Engineer: The target is a GNAT family N-acetyltransferase from Sulfobacillus: MDAERFLTDGVVRLRRFRADDPAIDFAVLWYQDREVLDGAGGLDEKPFDRTRIERMYRYLDTHAELYIIEVRDRAQWLPIGDVALAPHTTPIVIGHPGWRSRGIGTRVLALIIGRARELGYPAVWAKEIWAHNVRSQRLFERMGFRRVEEGVDDQGRSWYRYRLDL

The starting design is a 67-residue minibinder: MIKSSLEAYSKLKKVIKEYKENKDFELVLEVYEEIEDFVNSNFSYKNFSILMRIEDFIEKIKKKRKK

Co-folded model of the target and the binder:
Amino acid sequence: MDAERFLTDGVVRLRRFRADDPAIDFAVLWYQDREVLDGAGGLDEKPFDRTRIERMYRYLDTHAELYIIEVRDRAQWLPIGDVALAPHTTPIVIGHPGWRSRGIGTRVLALIIGRARELGYPAVWAKEIWAHNVRSQRLFERMGFRRVEEGVDDQGRSWYRYRLDL
Amino acid sequence: MIKSSLEAYSKLKKVIKEYKENKDFELVLEVYEEIEDFVNSNFSYKNFSILMRIEDFIEKIKKKRKK
């Protein structure tokens, strides 16, 4: 079988992550970006090196449907971020700064919600959105997600959980 | 069974401290399995970072034992 799965609305394409994905060359740039790192909120908030990205992508590909977010750039699809759909979480990163605040997050979530319905999920989850990450909170709220839980991590940082019932 | 990120992090810190005192590698591996099970059902960037930290600690131990 050589069929490659795409979720698309004609503007954005979600391509299923694959072994030795060339998008990792782009991801090393995404995970140097302060806005990306602040949203992810790692314990030390240091840039991710290639090895961490590879470990994370391999893990997400094993435990979720991991997609590379692509946009049309001339005659080619340009990787600009990643998104994973799992029963308990939907981490999303628009890694390329030039494509933030252009409605891409909304389009990605719409495609992911459609996929979750195909899979028969009872809900889509956005897990542990930091309280300081207002942009991400607004994105999920616009898409009909509701805040269902809040908590504090081991460093005293507040987070929220969001859910969309399907 | 680990039920929260706070519990996972507490177990990580505790087993690292205890290993420095008693060199009980088997206990480190047991805590690793607990953290892995938790993260498999509760992925977040933070929880994955906890898993990576115990993996890195295990690799440091293995390197010292190899010489």

Analyst: All structures and effects of sequence changes here come from computational predictions, not measurements.

Engineer: Up, down or flat: how does the binder replacement D56H affect predicted binding?

Analyst: Down. D56, in the binder's third helix, forms a salt bridge with target R55, while histidine makes no stable contact. Losing the negative charge beside that arginine probably accounts for the drop. The starting design remains the current lead.

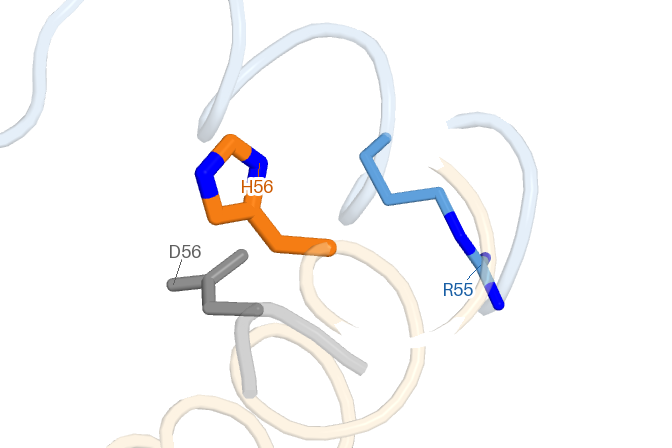
D56H beside target R55, with the old side chain in gray, the new one in orange and the target in blue. These views use one predicted model apiece and draw its polar contacts as dashes; the discussion ignores those that don't recur across predictions.

Engineer: Is the F43L variant predicted to be a poorer binder than the current lead?

Analyst: Yes, much poorer. F43, in the loop before helix 3, rests against target Y59, L60, T89 and P91. Leucine keeps Y59 and T89, adds H63 and a backbone hydrogen bond to T89, and loses L60 and P91. Binder Y45 also gains a hydrogen bond to target D82. This mixed exchange doesn't readily explain so large a fall.

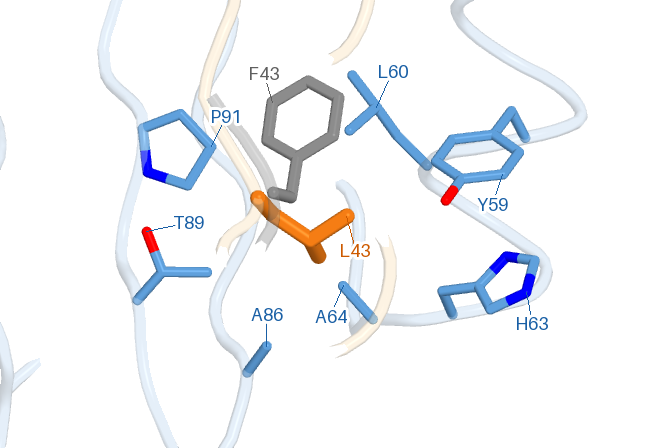
F43L with target Y59, L60, H63, T89 and P91.

Engineer: How does F48K stack up against the current lead on predicted binding?

Analyst: Far behind it. F48 in helix 3 lies against target R55, M56 and Y59, and with lysine the binder can't be placed reliably. A positive charge likely suits neither the nonpolar surfaces of M56 and Y59 nor the neighboring arginine.

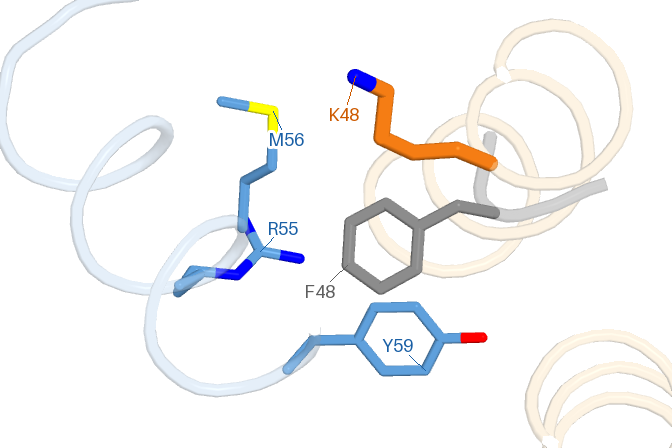
F48K with target R55, M56 and Y59.

Engineer: Tag the prediction for M52A: better, worse or tie.

Analyst: Worse, by a wide margin. Binder M52, a turn further along helix 3, contacts target R52 and R55. The alanine variant has no trustworthy docked arrangement. Arginines offer hydrocarbon stems to pack against, and alanine is probably too short to reach them.

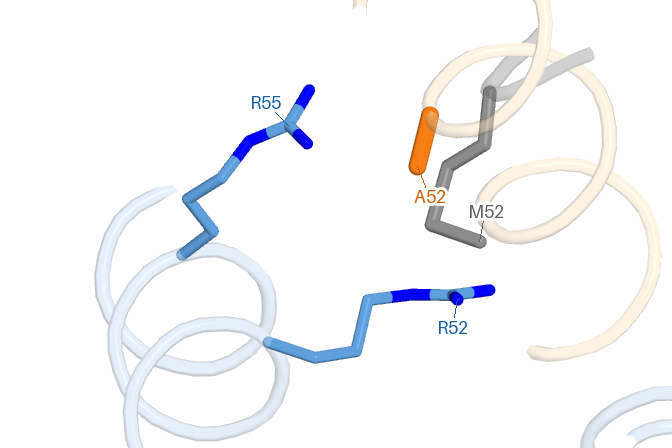
M52A with target R52 and R55.

Engineer: Does F48M send predicted binding up, down or leave it flat?

Analyst: Sharply down. Where phenylalanine meets target R55, M56 and Y59, methionine leaves the whole binder's position uncertain. Since methionine is also nonpolar, this suggests the patch needs the ring's broad, rigid shape as well as its hydrophobicity.

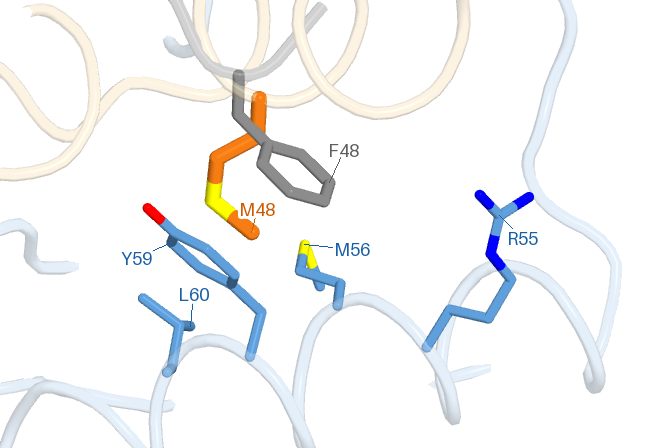
F48M with target R55, M56, Y59 and L60.

Engineer: Is S44K expected to bind more poorly than the current lead?

Analyst: Yes, far more poorly. S44, in the binder's loop, hydrogen-bonds to target E128. Lysine could in principle pair with that glutamate, yet no dependable complex emerges. The long side chain may not fit where the small serine sits.

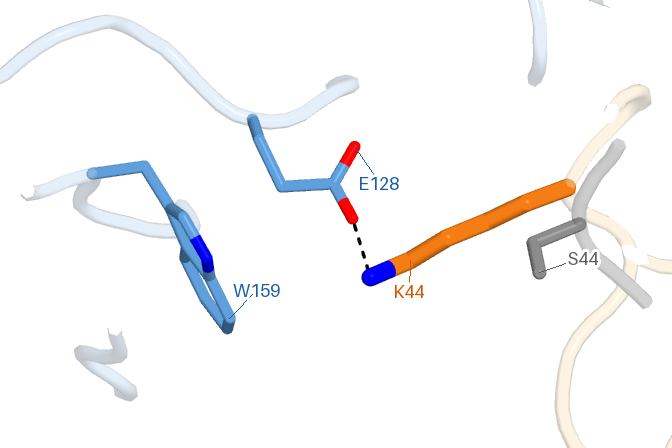
S44K with target E128 and W159.

Engineer: Where does S5Y stand against the current lead on modelled binding?

Analyst: Roughly level. In helix 1, serine's hydrogen bond to target E128 gives way to tyrosine leaning on target D154. One contact may offset the other. The starting design is still the current lead.

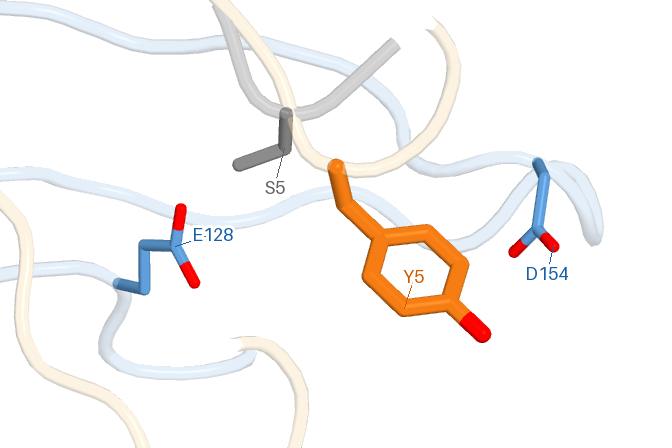
S5Y with target E128 and D154.

Engineer: Better, worse or tie: what is predicted for K46R?

Analyst: Better. K46 in helix 3 only grazes target W130 and D153. Arginine settles against W130, forms a salt bridge with target D154 and hydrogen-bonds to target Q155. Its flat, charged tip suits both aromatic and polar partners, which apparently outweighs the like charge of nearby target R157. K46R joins the current lead.

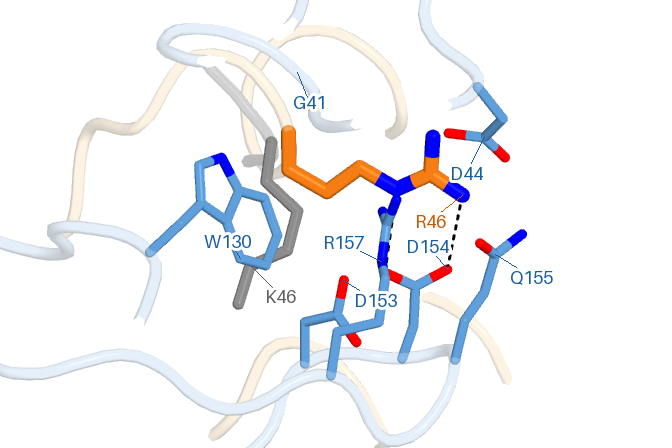
K46R with target W130, D153, D154, Q155 and R157.

Engineer: Is predicted binding up, down or flat with F43P?

Analyst: Up, and it is carried forward. Proline keeps target Y59 and trades packing with L60, T89 and P91 for H63, A64 and A86 as the binder shifts. Binder S5 gains hydrogen bonds to target E128, and binder L6 reaches target W130. Binder V39 loses its packing and N40 its backbone hydrogen bond with target Y59, and binder N42 loses its bond to target K127.

Leucine also gave up L60 and P91 but fared badly, so the benefit may come from proline's ring constraining the loop and reseating the binder.

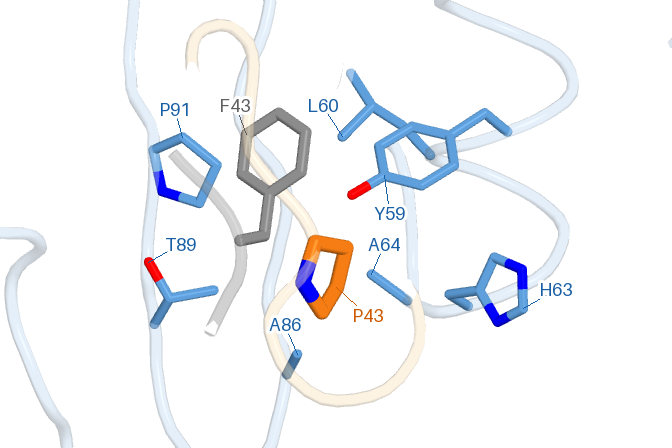
F43P with target Y59, L60, H63, A64, A86, T89 and P91.

Engineer: Is the M52L variant a poorer binder than the current lead in the predictions?

Analyst: No, an equivalent one, and methionine stays. Leucine holds on to target R52 but not R55, and binder R46 comes off target W130. Set beside the earlier alanine result, this suggests that a sizeable nonpolar side chain reaching R52 is enough.

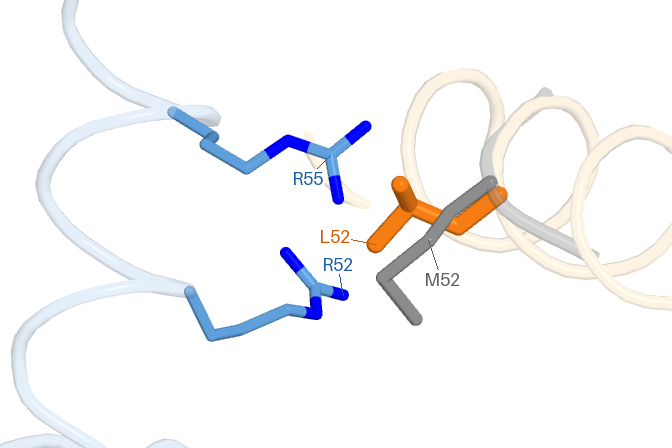
M52L with target R52 and R55.

Engineer: How does I50S compare with the current lead on computed binding?

Analyst: Far behind it. I50 in helix 3 sits against target L43, whereas serine finds no lasting partner. Binder Y9 also leaves L43, and binder P43 and S44 lose target A64 and P91, respectively. A small polar residue probably breaks up a hydrophobic cluster that helps seat the binder.

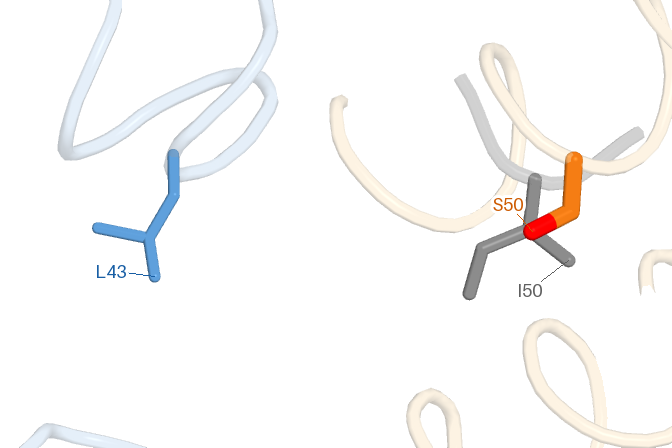
I50S with target L43.

Engineer: Which tag fits the prediction for N40H: better, worse or tie?

Analyst: Tie, so N40 stays. This helix 2 asparagine touches target H63 and hydrogen-bonds to it through both backbone and side chain. Histidine keeps all but the side-chain bond, which therefore seems dispensable.

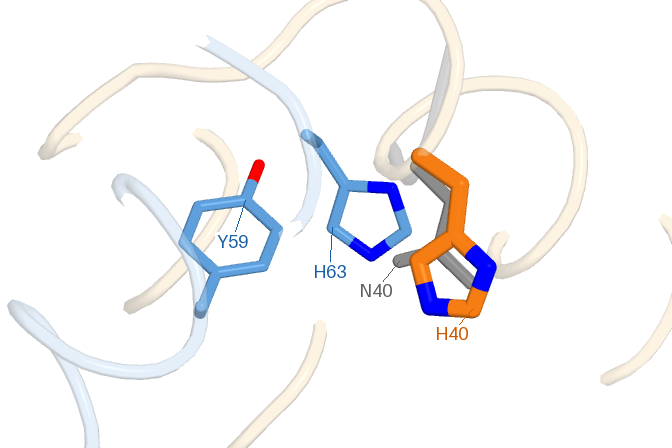
N40H with target Y59 and H63.

Engineer: With R46 and P43 in place, is predicted binding up, down or flat for F48K?

Analyst: Steeply down again. Binder F48 now contacts target R52 as well as R55, M56 and Y59, and lysine once more yields no credible placement. The shifted interface seems no more tolerant of a positive charge there.

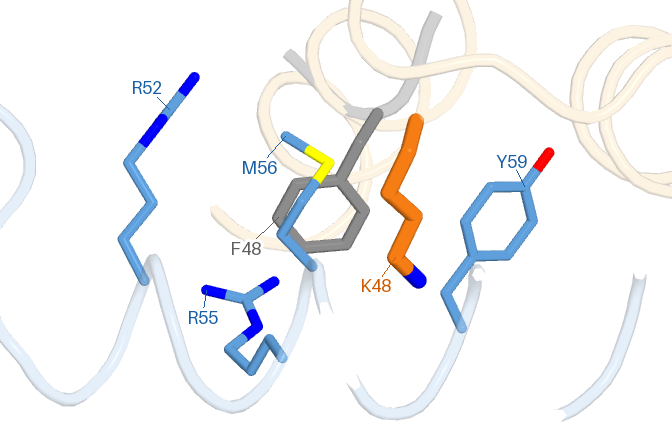
F48K with target R52, R55, M56 and Y59.

Engineer: Is F48V predicted to bind more poorly than the current lead?

Analyst: Yes, more poorly. Valine keeps target M56 and Y59 and adds L60, but loses R52 and R55. The contacts of binder V39, N40 and P43 also rearrange around target Y59 and H63. Valine appears to serve the nonpolar part of the patch without spanning it as the ring does.

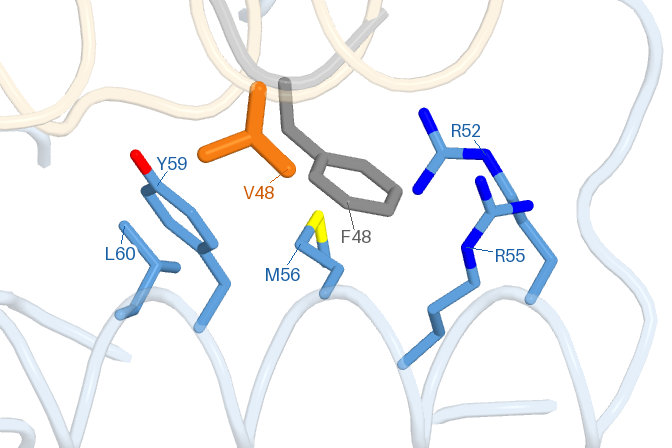
F48V with target R52, R55, M56, Y59 and L60.

Engineer: How does L6F+Y32K stack up against the current lead on predicted binding?

Analyst: Ahead of it, and both replacements are kept. In helix 1, F6 retains leucine's contacts with target W130, D153 and W159 and adds E128. Binder K3 gains a backbone hydrogen bond to target R161, while binder S5 loses its backbone bond to E128. Position 32, in helix 2, has no steady hold on the target with either residue. An aromatic ring beside two tryptophans is a plausible benefit, but neither replacement appears alone, so the credit can't be assigned.

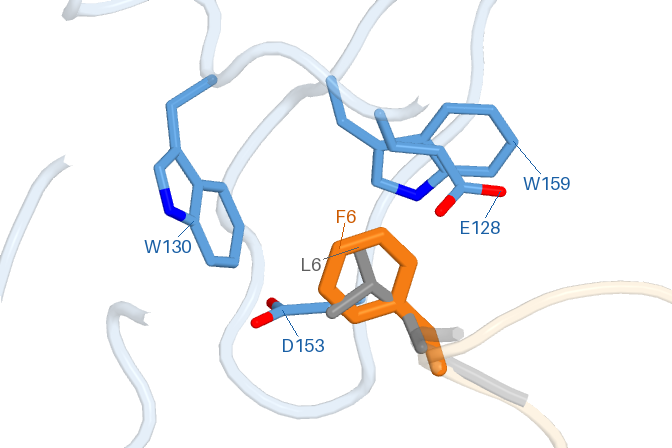
L6F with target E128, W130, D153 and W159.

Engineer: Tag the prediction for V39M+M52L as better, worse or tie.

Analyst: Tie, and neither is adopted. In helix 2, M39 keeps the backbone hydrogen bond to target Y59 and adds packing there, while binder L52 again touches target R52 but not R55. Binder S49 picks up target E45, and binder R53 packs against target L43. Meanwhile binder P43, S44 and F48 lose target Y59, P91 and R52, respectively. The gains and losses may simply cancel.

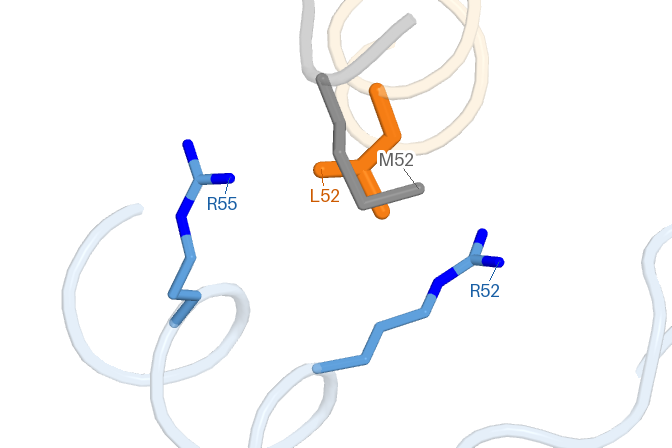
M52L with target R52 and R55.

Engineer: Up, down or flat: what does R53D do to expected binding?

Analyst: A long way down. R53 in helix 3 hydrogen-bonds to the backbone of target L43, and aspartate makes no consistent contact. Binder V39 gains packing with target Y59, but binder Y45 loses target I92 and its bond to the V93 backbone, and binder R46 loses target W130. Aspartate is short, lacks arginine's hydrogen-bond donors and may be repelled by target D44 and E45.

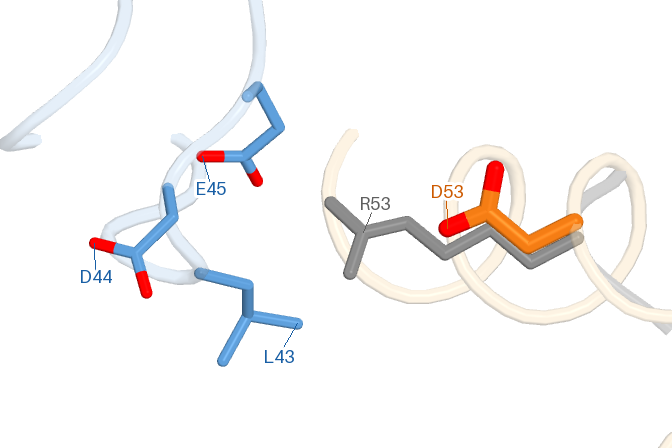
R53D with target L43, D44 and E45.

Engineer: Is the K13F variant modelled as a poorer binder than the current lead?

Analyst: Yes, a poorer one. K13 in helix 1 forms a salt bridge with target D154, and phenylalanine offers no stable contact in its place. Binder R46 also loses its bond to the backbone of target G41 and its packing with target L43 and W130. The charge pair probably helps keep this side of the binder in position.

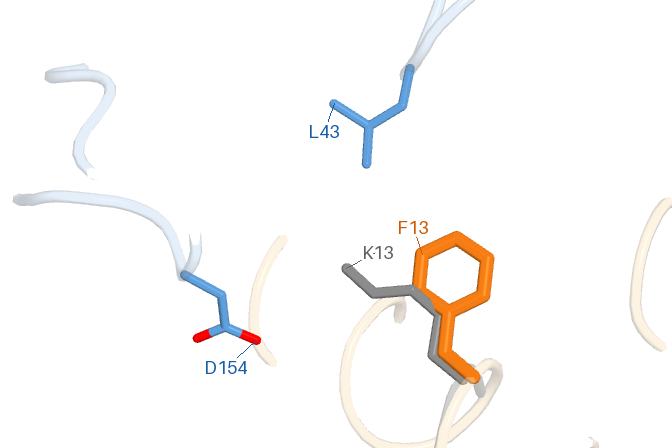
K13F with target L43 and D154.

Engineer: Which design comes out best overall?

Analyst: The one carrying L6F+Y32K+F43P+K46R. It is predicted to bind far better than the starting design, with a confidently modelled interface. Its sequence is: MIKSSFEAYSKLKKVIKEYKENKDFELVLEVKEEIEDFVNSNPSYRNFSILMRIEDFIEKIKKKRKK

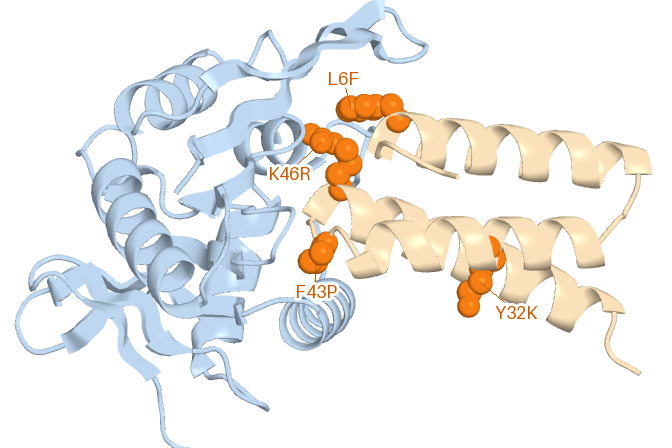
The final complex, with the target in pale blue, the binder in pale orange and the side chains that differ from the start as orange spheres.

Engineer: What does this target want from a binder?

Analyst: The predictions favor an interface built around the binder's third helix. They favor phenylalanine at 48 across target R52, R55, M56 and Y59, methionine or leucine at 52 against target R52, and a hydrophobic residue such as isoleucine at 50 against target L43. Arginine suits 46, beside target W130, and 53, at the backbone of target L43. Binder Y45 is never replaced, but it nestles among target A40, M56, L60, P91, I92 and V93 and hydrogen-bonds to D82.

In the binder's preceding loop, they favor proline at 43 and a small serine at 44. In helix 1, they favor lysine at 13 opposite target D154, and phenylalanine at 6 near the target's tryptophans, though that is seen only together with Y32K. Binder positions 5 and 40 show some tolerance.

They argue against lysine, methionine or valine at binder position 48, leucine at 43, lysine at 44 and small side chains at 50 or 52. They also disfavor reversing the charge at 53 and removing it at 13 or, at least in the starting design, at 56.